A nanobody against a Chitinophagaceae endonuclease

The target was an endonuclease from Chitinophagaceae, possibly a single domain of it: MYLVYVLYSDVGGCHYVGYTSNLPERMISHNEKGKGWTARWRPWRIIHTKEFSDKLEAMRYECWLKTGAGRDFIKQIVH

The starting binder was a nanobody of 113 residues: EVQLVESGGGVVQPGGSLRLSCVASRIISSIDWMAWYRQTPGNQRDWLATIYGQSRTYYADSVKGRFTVSRDNAKNTVYLQMNSLRPEDTALYYCRDLNYNYWGQGTLVTVSS

The two are predicted to dock like this:
């Protein structure tokens, strides 16, 4: 199973889109131990997840979330 | 604002068991991500377990097979069942709401003879 996820940073006013087979471990990287771009805007919270059994479908959904239409959807769900 | 209240901590002998509870001030549902962490003095909080939905669970290797996370949405409560406790499990245990980034105040677990 693959999860496509959207995180939101209240500090940065920004979001991050990714996919993973283990979101809790990926969240440790984003919020605690990783050194990539997301480390700059800690802490991150989960605002959306969607499960897929097929990796290609997960990647397609992730790609859609990164389009203008996807950004509009994300804007609507930020709480 | 989400408030989380942990309870169930105490003193227990090695090999013993405890069940921790975390009561949330908001309605928690099948789309919510809830987690347990612990902290020893001078160290960062360590992730232990996460639950999503009714039965999707994740565990750190250090507790896999000994700890079980579960939830009762009717009571807005998340549980951590801890079995086969060891002295190294002594820590302050925290509940965390991953959708809102709120932490509880913690409940102390002491494992000693």
């Amino acid at each position: 199973m693959y999860l496509v996820y959207v995180l939101y940073s209240d500090v940065g006013g920004c979001h991050y889109v990714g996919y993973t087979s283990n979101l809790p471990e990926r969240m440790i990287s984003h919020n605690e131990k990783g050194k990539g771009w997301t480390a700059r805007w800690r802490p991150w919270r989960i605002i959306h997840t969607k499960e897929f059994s097929d990796k290609l479908e997960a990647m397609r959904y992730e790609c859609w979330l990164k389009t203008g239409a996807g950004r509009d959807f994300i804007k609507q769900i930020v709480h | 604002e989400v408030q989380l209240v942990e309870s169930g901590g105490g003193v227990v002998q090695p090999g013993g068991s405890l069940r921790l509870s975390c009561v949330a001030s908001r309605i928690i549902s099948s789309i919510d991500w809830m987690a347990w962490y612990r902290q020893t003095p001078g160290n960062q909080r360590d992730w232990l377990a996460t639950i999503y939905g009714q039965s999707r669970t994740y565990y750190a290797d250090s507790v896999k097979g000994r700890f079980t996370v579960s939830r009762d949405n009717a009571k807005n409560t998340v549980y951590l069942q801890m079995n086969s406790l060891r002295p190294e499990d002594t820590a302050l245990y925290y509940c965390r709401d991953l959708n809102y980034n709120y932490w509880g105040q913690g409940t102390l677990v002491t494992v000693s003879s």

Numbering is sequential along each chain and follows no antibody scheme. The site combined a helical surface, including the target's Leu23, Pro24 and Ile28, with strand residues Leu3, Arg45, Ile46, Thr49 and Glu51 and nearby loops. The binder's CDR1 and CDR2 lay toward Pro24 and Thr49, framework Trp47 rested on Pro24 and Ile28, and CDR3 ran alongside Trp44 to Ile46. All structures and binding effects here were computed, not measured.

Every mutation was in the binder, and the contact partners named are the target's. Each trial was built on and compared with the current lead, initially the starting design.

The first trial combined L98V and Y100F in CDR3. Leu98 had packed against Ile46 and shared a backbone hydrogen bond with it, while Tyr100 had rested on His79. Predicted affinity decreased sharply, and the variant could not be placed reliably on the target. Valine's shorter, branched side chain may have unsettled the backbone pairing, though the lost tyrosine hydroxyl could also have mattered.

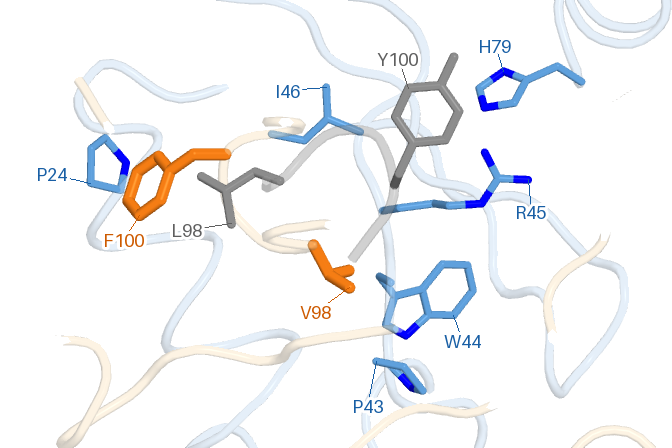
L98V and Y100F near Arg45, Ile46 and His79, with old side chains in gray, new ones in orange and target residues in blue. Only one of the repeated predictions is pictured each time, with dashes for its possible hydrogen bonds; the description keeps to bonds found in a majority of the models.

Next came Y58E in CDR2 and N99R in CDR3. Tyr58 had lain against Asn22 and Pro24, and Asn99 had hydrogen-bonded to the Ile46 backbone. The modelled interaction got much weaker, with no dependable pose. Glutamate is probably a poor cover for a nonpolar proline ring, and arginine may be too long to reproduce asparagine's bond.

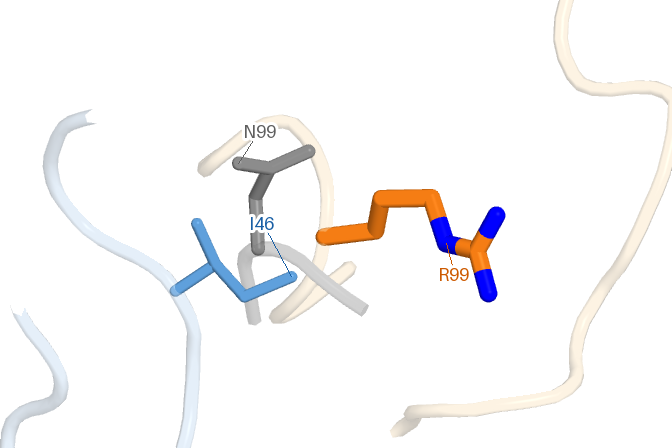
N99R beside the target's Ile46.

Trial 3 paired T50I in CDR2 with R96T in CDR3. Thr50 had packed on Pro24, whereas Arg96 had only grazed Asn31 and Glu32. The pair was predicted to impair binding severely, and the binder's position became uncertain. Isoleucine might have crowded Pro24, but no contacts were available to test that idea.

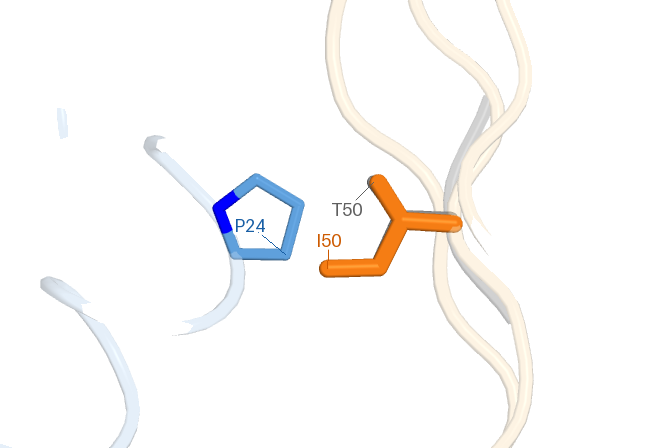
T50I next to the target's Pro24.

N99G and Y100R replaced the asparagine bonded to the Ile46 backbone and the tyrosine touching His79. Predicted affinity fell steeply, and no convincing complex emerged. Glycine has no side chain to make that bond, and the new arginine may have been repelled by the target's Arg45.

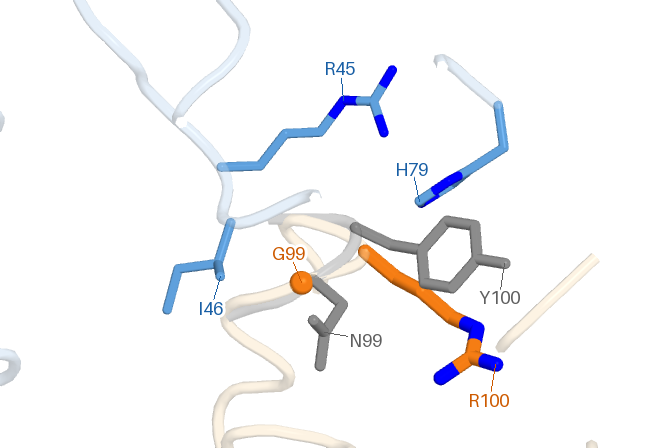
N99G and Y100R, overlaid on the earlier pose, with Arg45, Ile46 and His79.

Trial 5 tested R56K in CDR2, where Arg56 had formed a salt bridge with Glu51, along with Y100H at the His79 contact. These mutations were predicted to diminish binding greatly. Lysine kept the charge and histidine kept a ring, yet the model found no trustworthy placement, leaving the cause unclear.

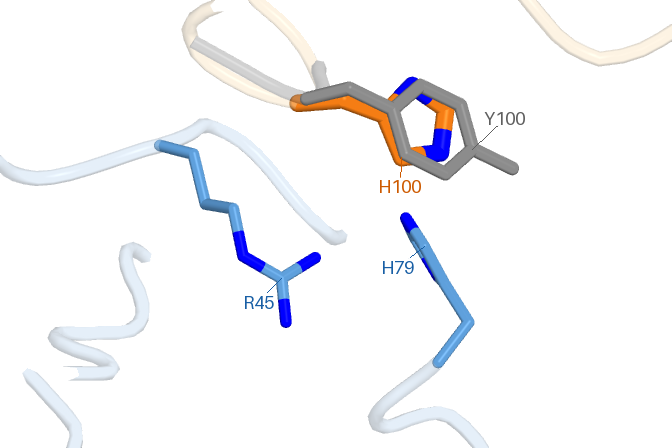
Y100H, overlaid on the earlier pose, near Arg45 and His79.

R56I and N99R then altered both the salt bridge to Glu51 and the hydrogen bond to Ile46. The modelled interaction became far weaker, again without a settled pose. Both variants carrying Arg99 had now fared poorly, suggesting a bad fit beside the target strand, although neither tested it alone.

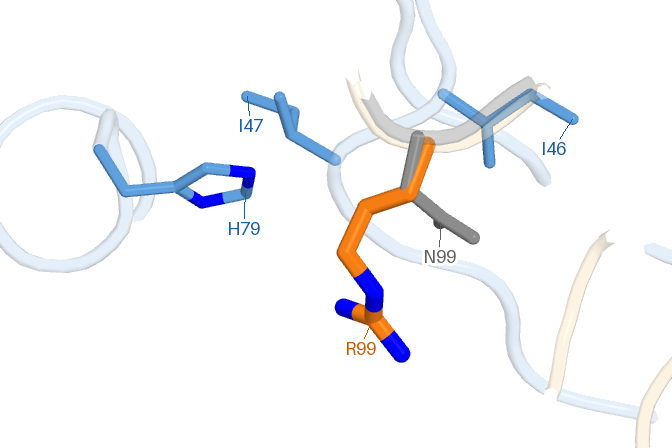
N99R, overlaid on the earlier pose, with Ile46, Ile47 and His79.

Trial 7 introduced Y58W and L98W, replacing the tyrosine on Asn22 and Pro24 and the leucine on Ile46. Predicted affinity increased greatly, and this variant became the current lead. Trp58 packed on Leu3 and Pro24. Trp98 retained the packing and backbone bond with Ile46 while also reaching Pro24 and Met27. The binder's Tyr100 left His79, so that contact was evidently dispensable. The broad indole rings probably buried more of the nonpolar surface around Pro24, though the gain could not be divided between them.

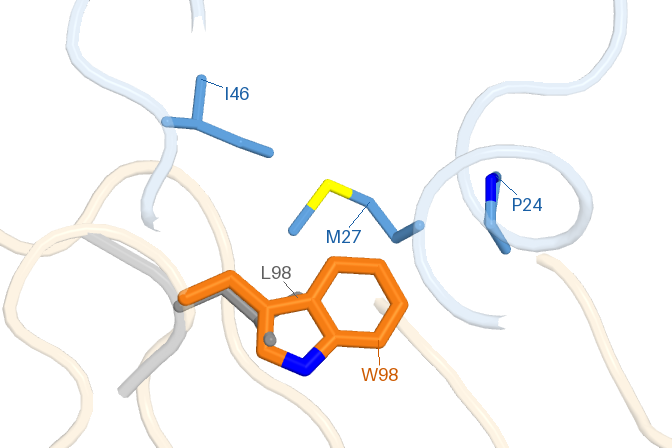
L98W among the target's Pro24, Met27 and Ile46.

Trial 8 made T50W and W98L. Thr50 had touched Pro24, and Trp98 had spanned Pro24, Met27 and Ile46. The swap was predicted to impair binding heavily. Trp50 reached Leu23, Pro24 and Met27, but Leu98 kept only its backbone bond. A large ring apparently could not do the same job from a different position, despite touching some of the same residues.

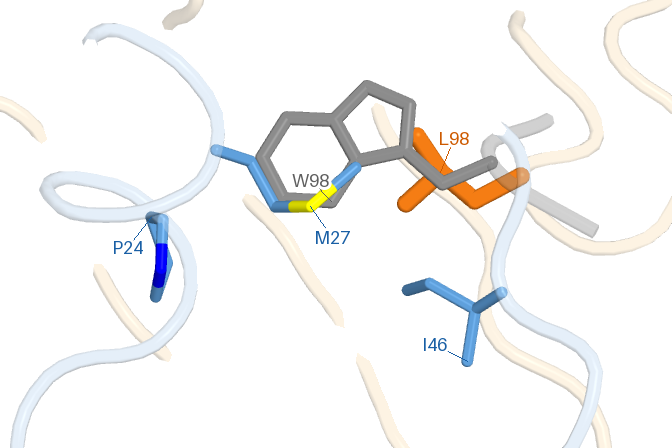
W98L with the target's Pro24, Met27 and Ile46.

R56I was then paired with N101W in CDR3. Arg56 had bridged to Glu51, while Asn101 had bonded to the Trp44 backbone and packed on Arg45. This combination was predicted to boost binding and became the current lead, carrying both earlier tryptophans forward. Ile56 packed on Met1, and Trp101 on Met27, Asn31, Pro43 and Arg45. The binder's Tyr52 gained packing on Thr49 and a hydrogen bond to Glu51. Wider nonpolar burial likely outweighed the lost polar bonds, with Tyr52 giving Glu51 a new partner. R56I had also appeared in trial 6, showing how little a paired result says about either member.

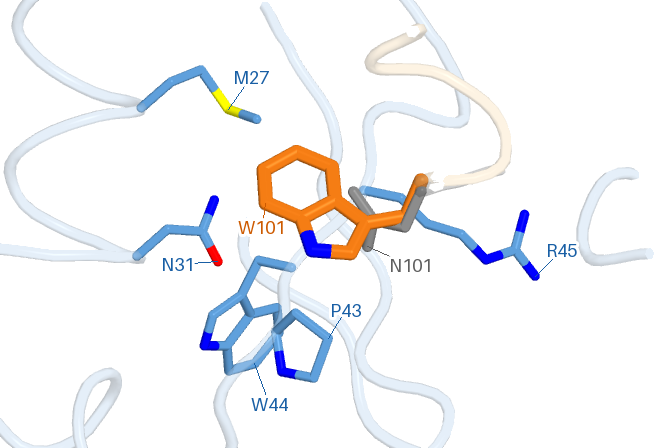
N101W with the target's Met27, Asn31, Pro43, Trp44 and Arg45.

In trial 10, T50Y and W58L changed the threonine on Pro24 and the tryptophan on Leu3 and Pro24. Predicted affinity dropped markedly, and no binding arrangement was well supported. Tyrosine may have been too bulky at position 50, while leucine offered less surface at 58.

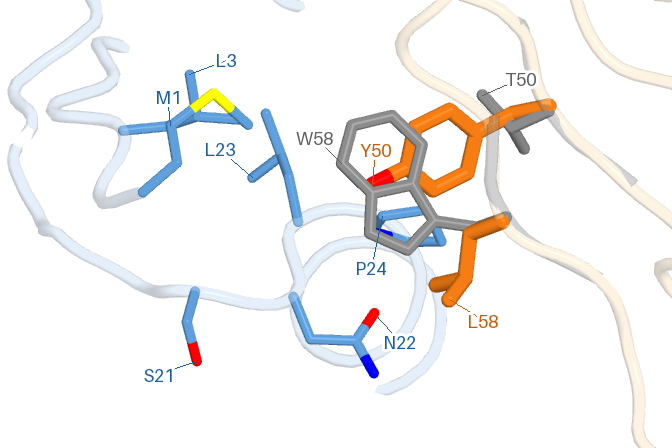
W58L and T50Y, overlaid on the earlier pose, near Leu3, Leu23 and Pro24.

N99T and W101N followed. In the current lead, Asn99 bonded through its backbone to Arg45 and also to the Ile46 backbone, and Trp101 covered Met27, Asn31, Pro43 and Arg45. The modelled interaction got weaker. Thr99 only brushed the strand, and Asn101 recovered its Trp44 bond but packed on Arg45 alone. The binder's Tyr37 gained a hydrogen bond to Glu32, yet these polar contacts seemingly could not repay what was lost.

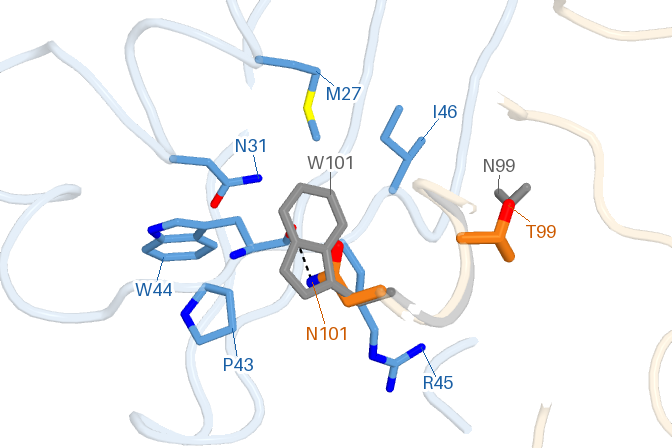
W101N and N99T near Met27, Pro43, Trp44, Arg45 and Ile46.

Trial 12 combined W58Y, at the Leu3 and Pro24 contact, with N99T, at the bonds to Arg45 and Ile46. A large decrease in predicted affinity resulted. Tyr58 held Pro24 but not Leu3, Thr99 kept only the Arg45 bond, and the binder's Tyr52 stopped packing on Thr49. Both replacements probably had too little reach.

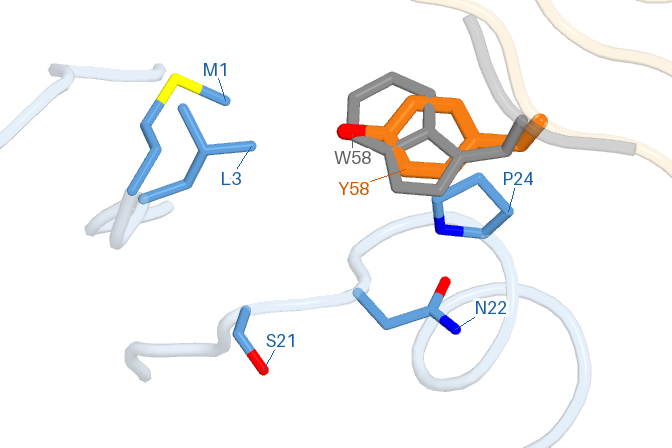
W58Y near the target's Leu3, Asn22 and Pro24.

Next were W33Y in CDR1 and I56L. Trp33 had packed on Leu3, Leu23, Ile46 and Thr49 and hydrogen-bonded to Thr49, and Ile56 had touched Met1. They were predicted to diminish binding substantially. Tyr33 contacted Leu23, Met27 and Ile46, and Leu56 moved to Leu3. The binder's Tyr37 picked up Glu32 and its Tyr52 reached Leu23, but Tyr52 lost Glu51 and Trp98 lost its backbone bond to Ile46. The smaller ring may have reseated the binder, disrupting bonds elsewhere.

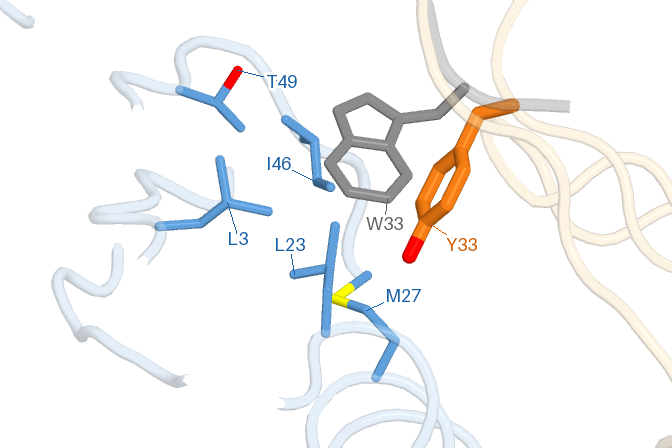
W33Y among Leu3, Leu23, Met27, Ile46 and Thr49.

Trial 14 applied T50R and I56M to the residues resting on Pro24 and Met1, respectively. The modelled interaction weakened drastically and yielded no credible pose. A long, charged side chain probably fitted badly against Pro24, though methionine's share was unknown.

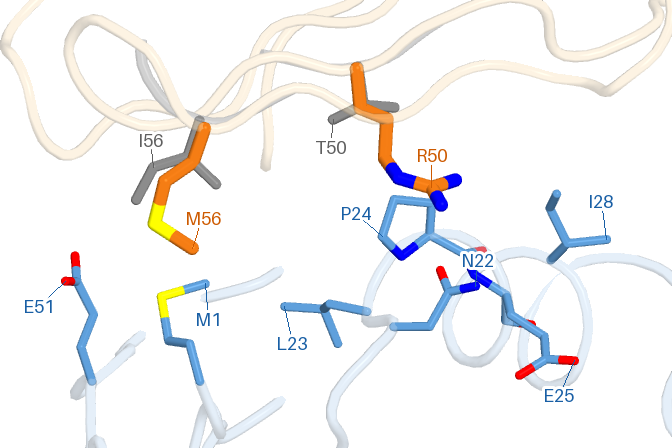
T50R and I56M, overlaid on the earlier pose, near Met1, Pro24 and Glu51.

W33N and Y100W replaced the tryptophan over Leu3, Leu23, Ile46 and Thr49 and a tyrosine that by now scarcely met Arg45. Predicted affinity decreased greatly. The pose shifted, with Asn33 just skimming Ile46 and Trp100 packing on Asp10 and Arg45. In the binder, Thr50 left Pro24, Tyr52 traded Glu51 for Ile46 and Thr49, and Tyr37 bonded to Glu32. Removing a central hydrophobic anchor likely cost more than a peripheral ring could supply.

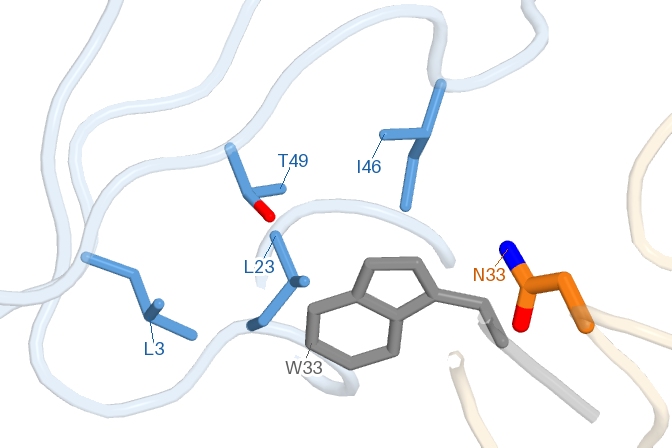
W33N with the target's Leu3, Leu23, Ile46 and Thr49.

Trial 16 tried T50W at the Pro24 contact, this time with Trp98 present, together with Y100Q at the faint Arg45 contact. The pair was predicted to impair binding strongly, and the binder had no reliable placement. Every replacement for Thr50 had been larger and had accompanied a large predicted loss, suggesting limited room there.

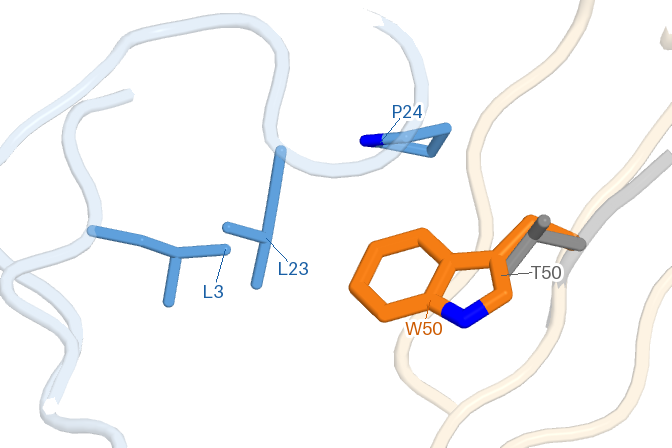
T50W beside the target's Leu3, Leu23 and Pro24.

W58Y and W101G removed the indole on Leu3 and Pro24 and the one on Met27, Asn31, Pro43 and Arg45. The modelled interaction got weaker. Tyr58 retained only Pro24, Gly101 made no lasting contact, and the binder's Tyr52 lost its packing on Thr49. Reduced burial was the likely cause, but the contacts did not explain why the loss was milder than in trial 12.

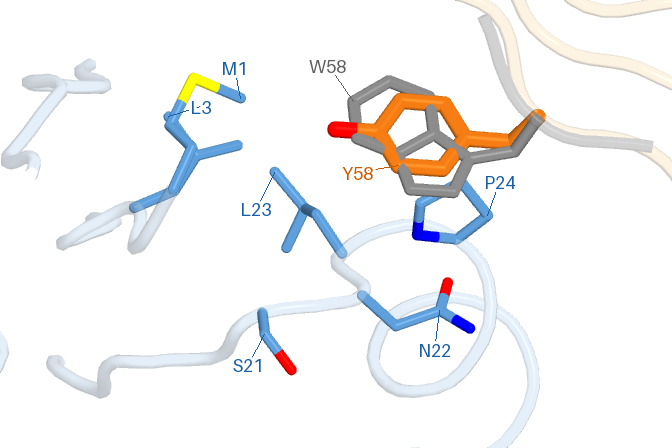
W58Y near the target's Leu3, Asn22 and Pro24.

The best design overall came from trial 9 and carried R56I, Y58W, L98W and N101W. Its interface was modelled with confidence, and its predicted affinity was far above that of the start.

Its sequence was: EVQLVESGGGVVQPGGSLRLSCVASRIISSIDWMAWYRQTPGNQRDWLATIYGQSITWYADSVKGRFTVSRDNAKNTVYLQMNSLRPEDTALYYCRDWNYWYWGQGTLVTVSS

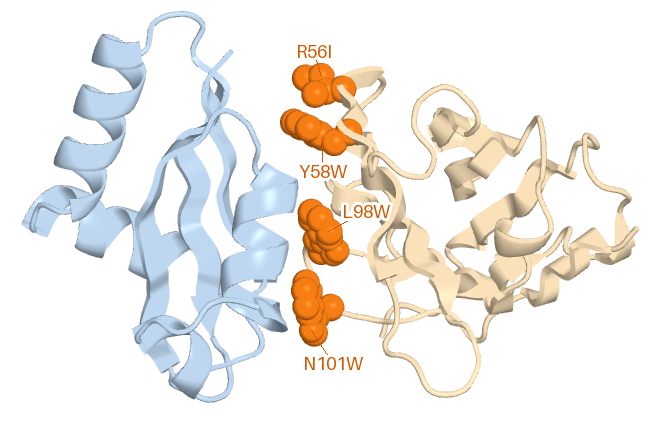
The whole final complex, with the target pale blue, the binder pale orange and side chains that differ from the start as orange spheres.

For this target, the predictions favor broad aromatic cover of the nonpolar surface between helix and strands. That means binder tryptophans at 33 over Leu3, Leu23, Ile46 and Thr49, at 58 over Leu3 and Pro24, at 98 over Pro24, Met27 and Ile46, and at 101 toward Met27, Pro43 and Arg45. They also favor a small threonine at 50 and keeping the hydrogen bonds from Trp98 and Asn99 to the target strand. Isoleucine can serve at 56, with Tyr52 bonding to Glu51. Trp47 and Tyr52 contributed contacts but were never varied.

The predictions argue against shrinking those tryptophans, adding bulk or charge at 50, or replacing Asn99, and no change at 100 accompanied a gain. Because every trial changed two residues, these preferences remain inferences from pairs.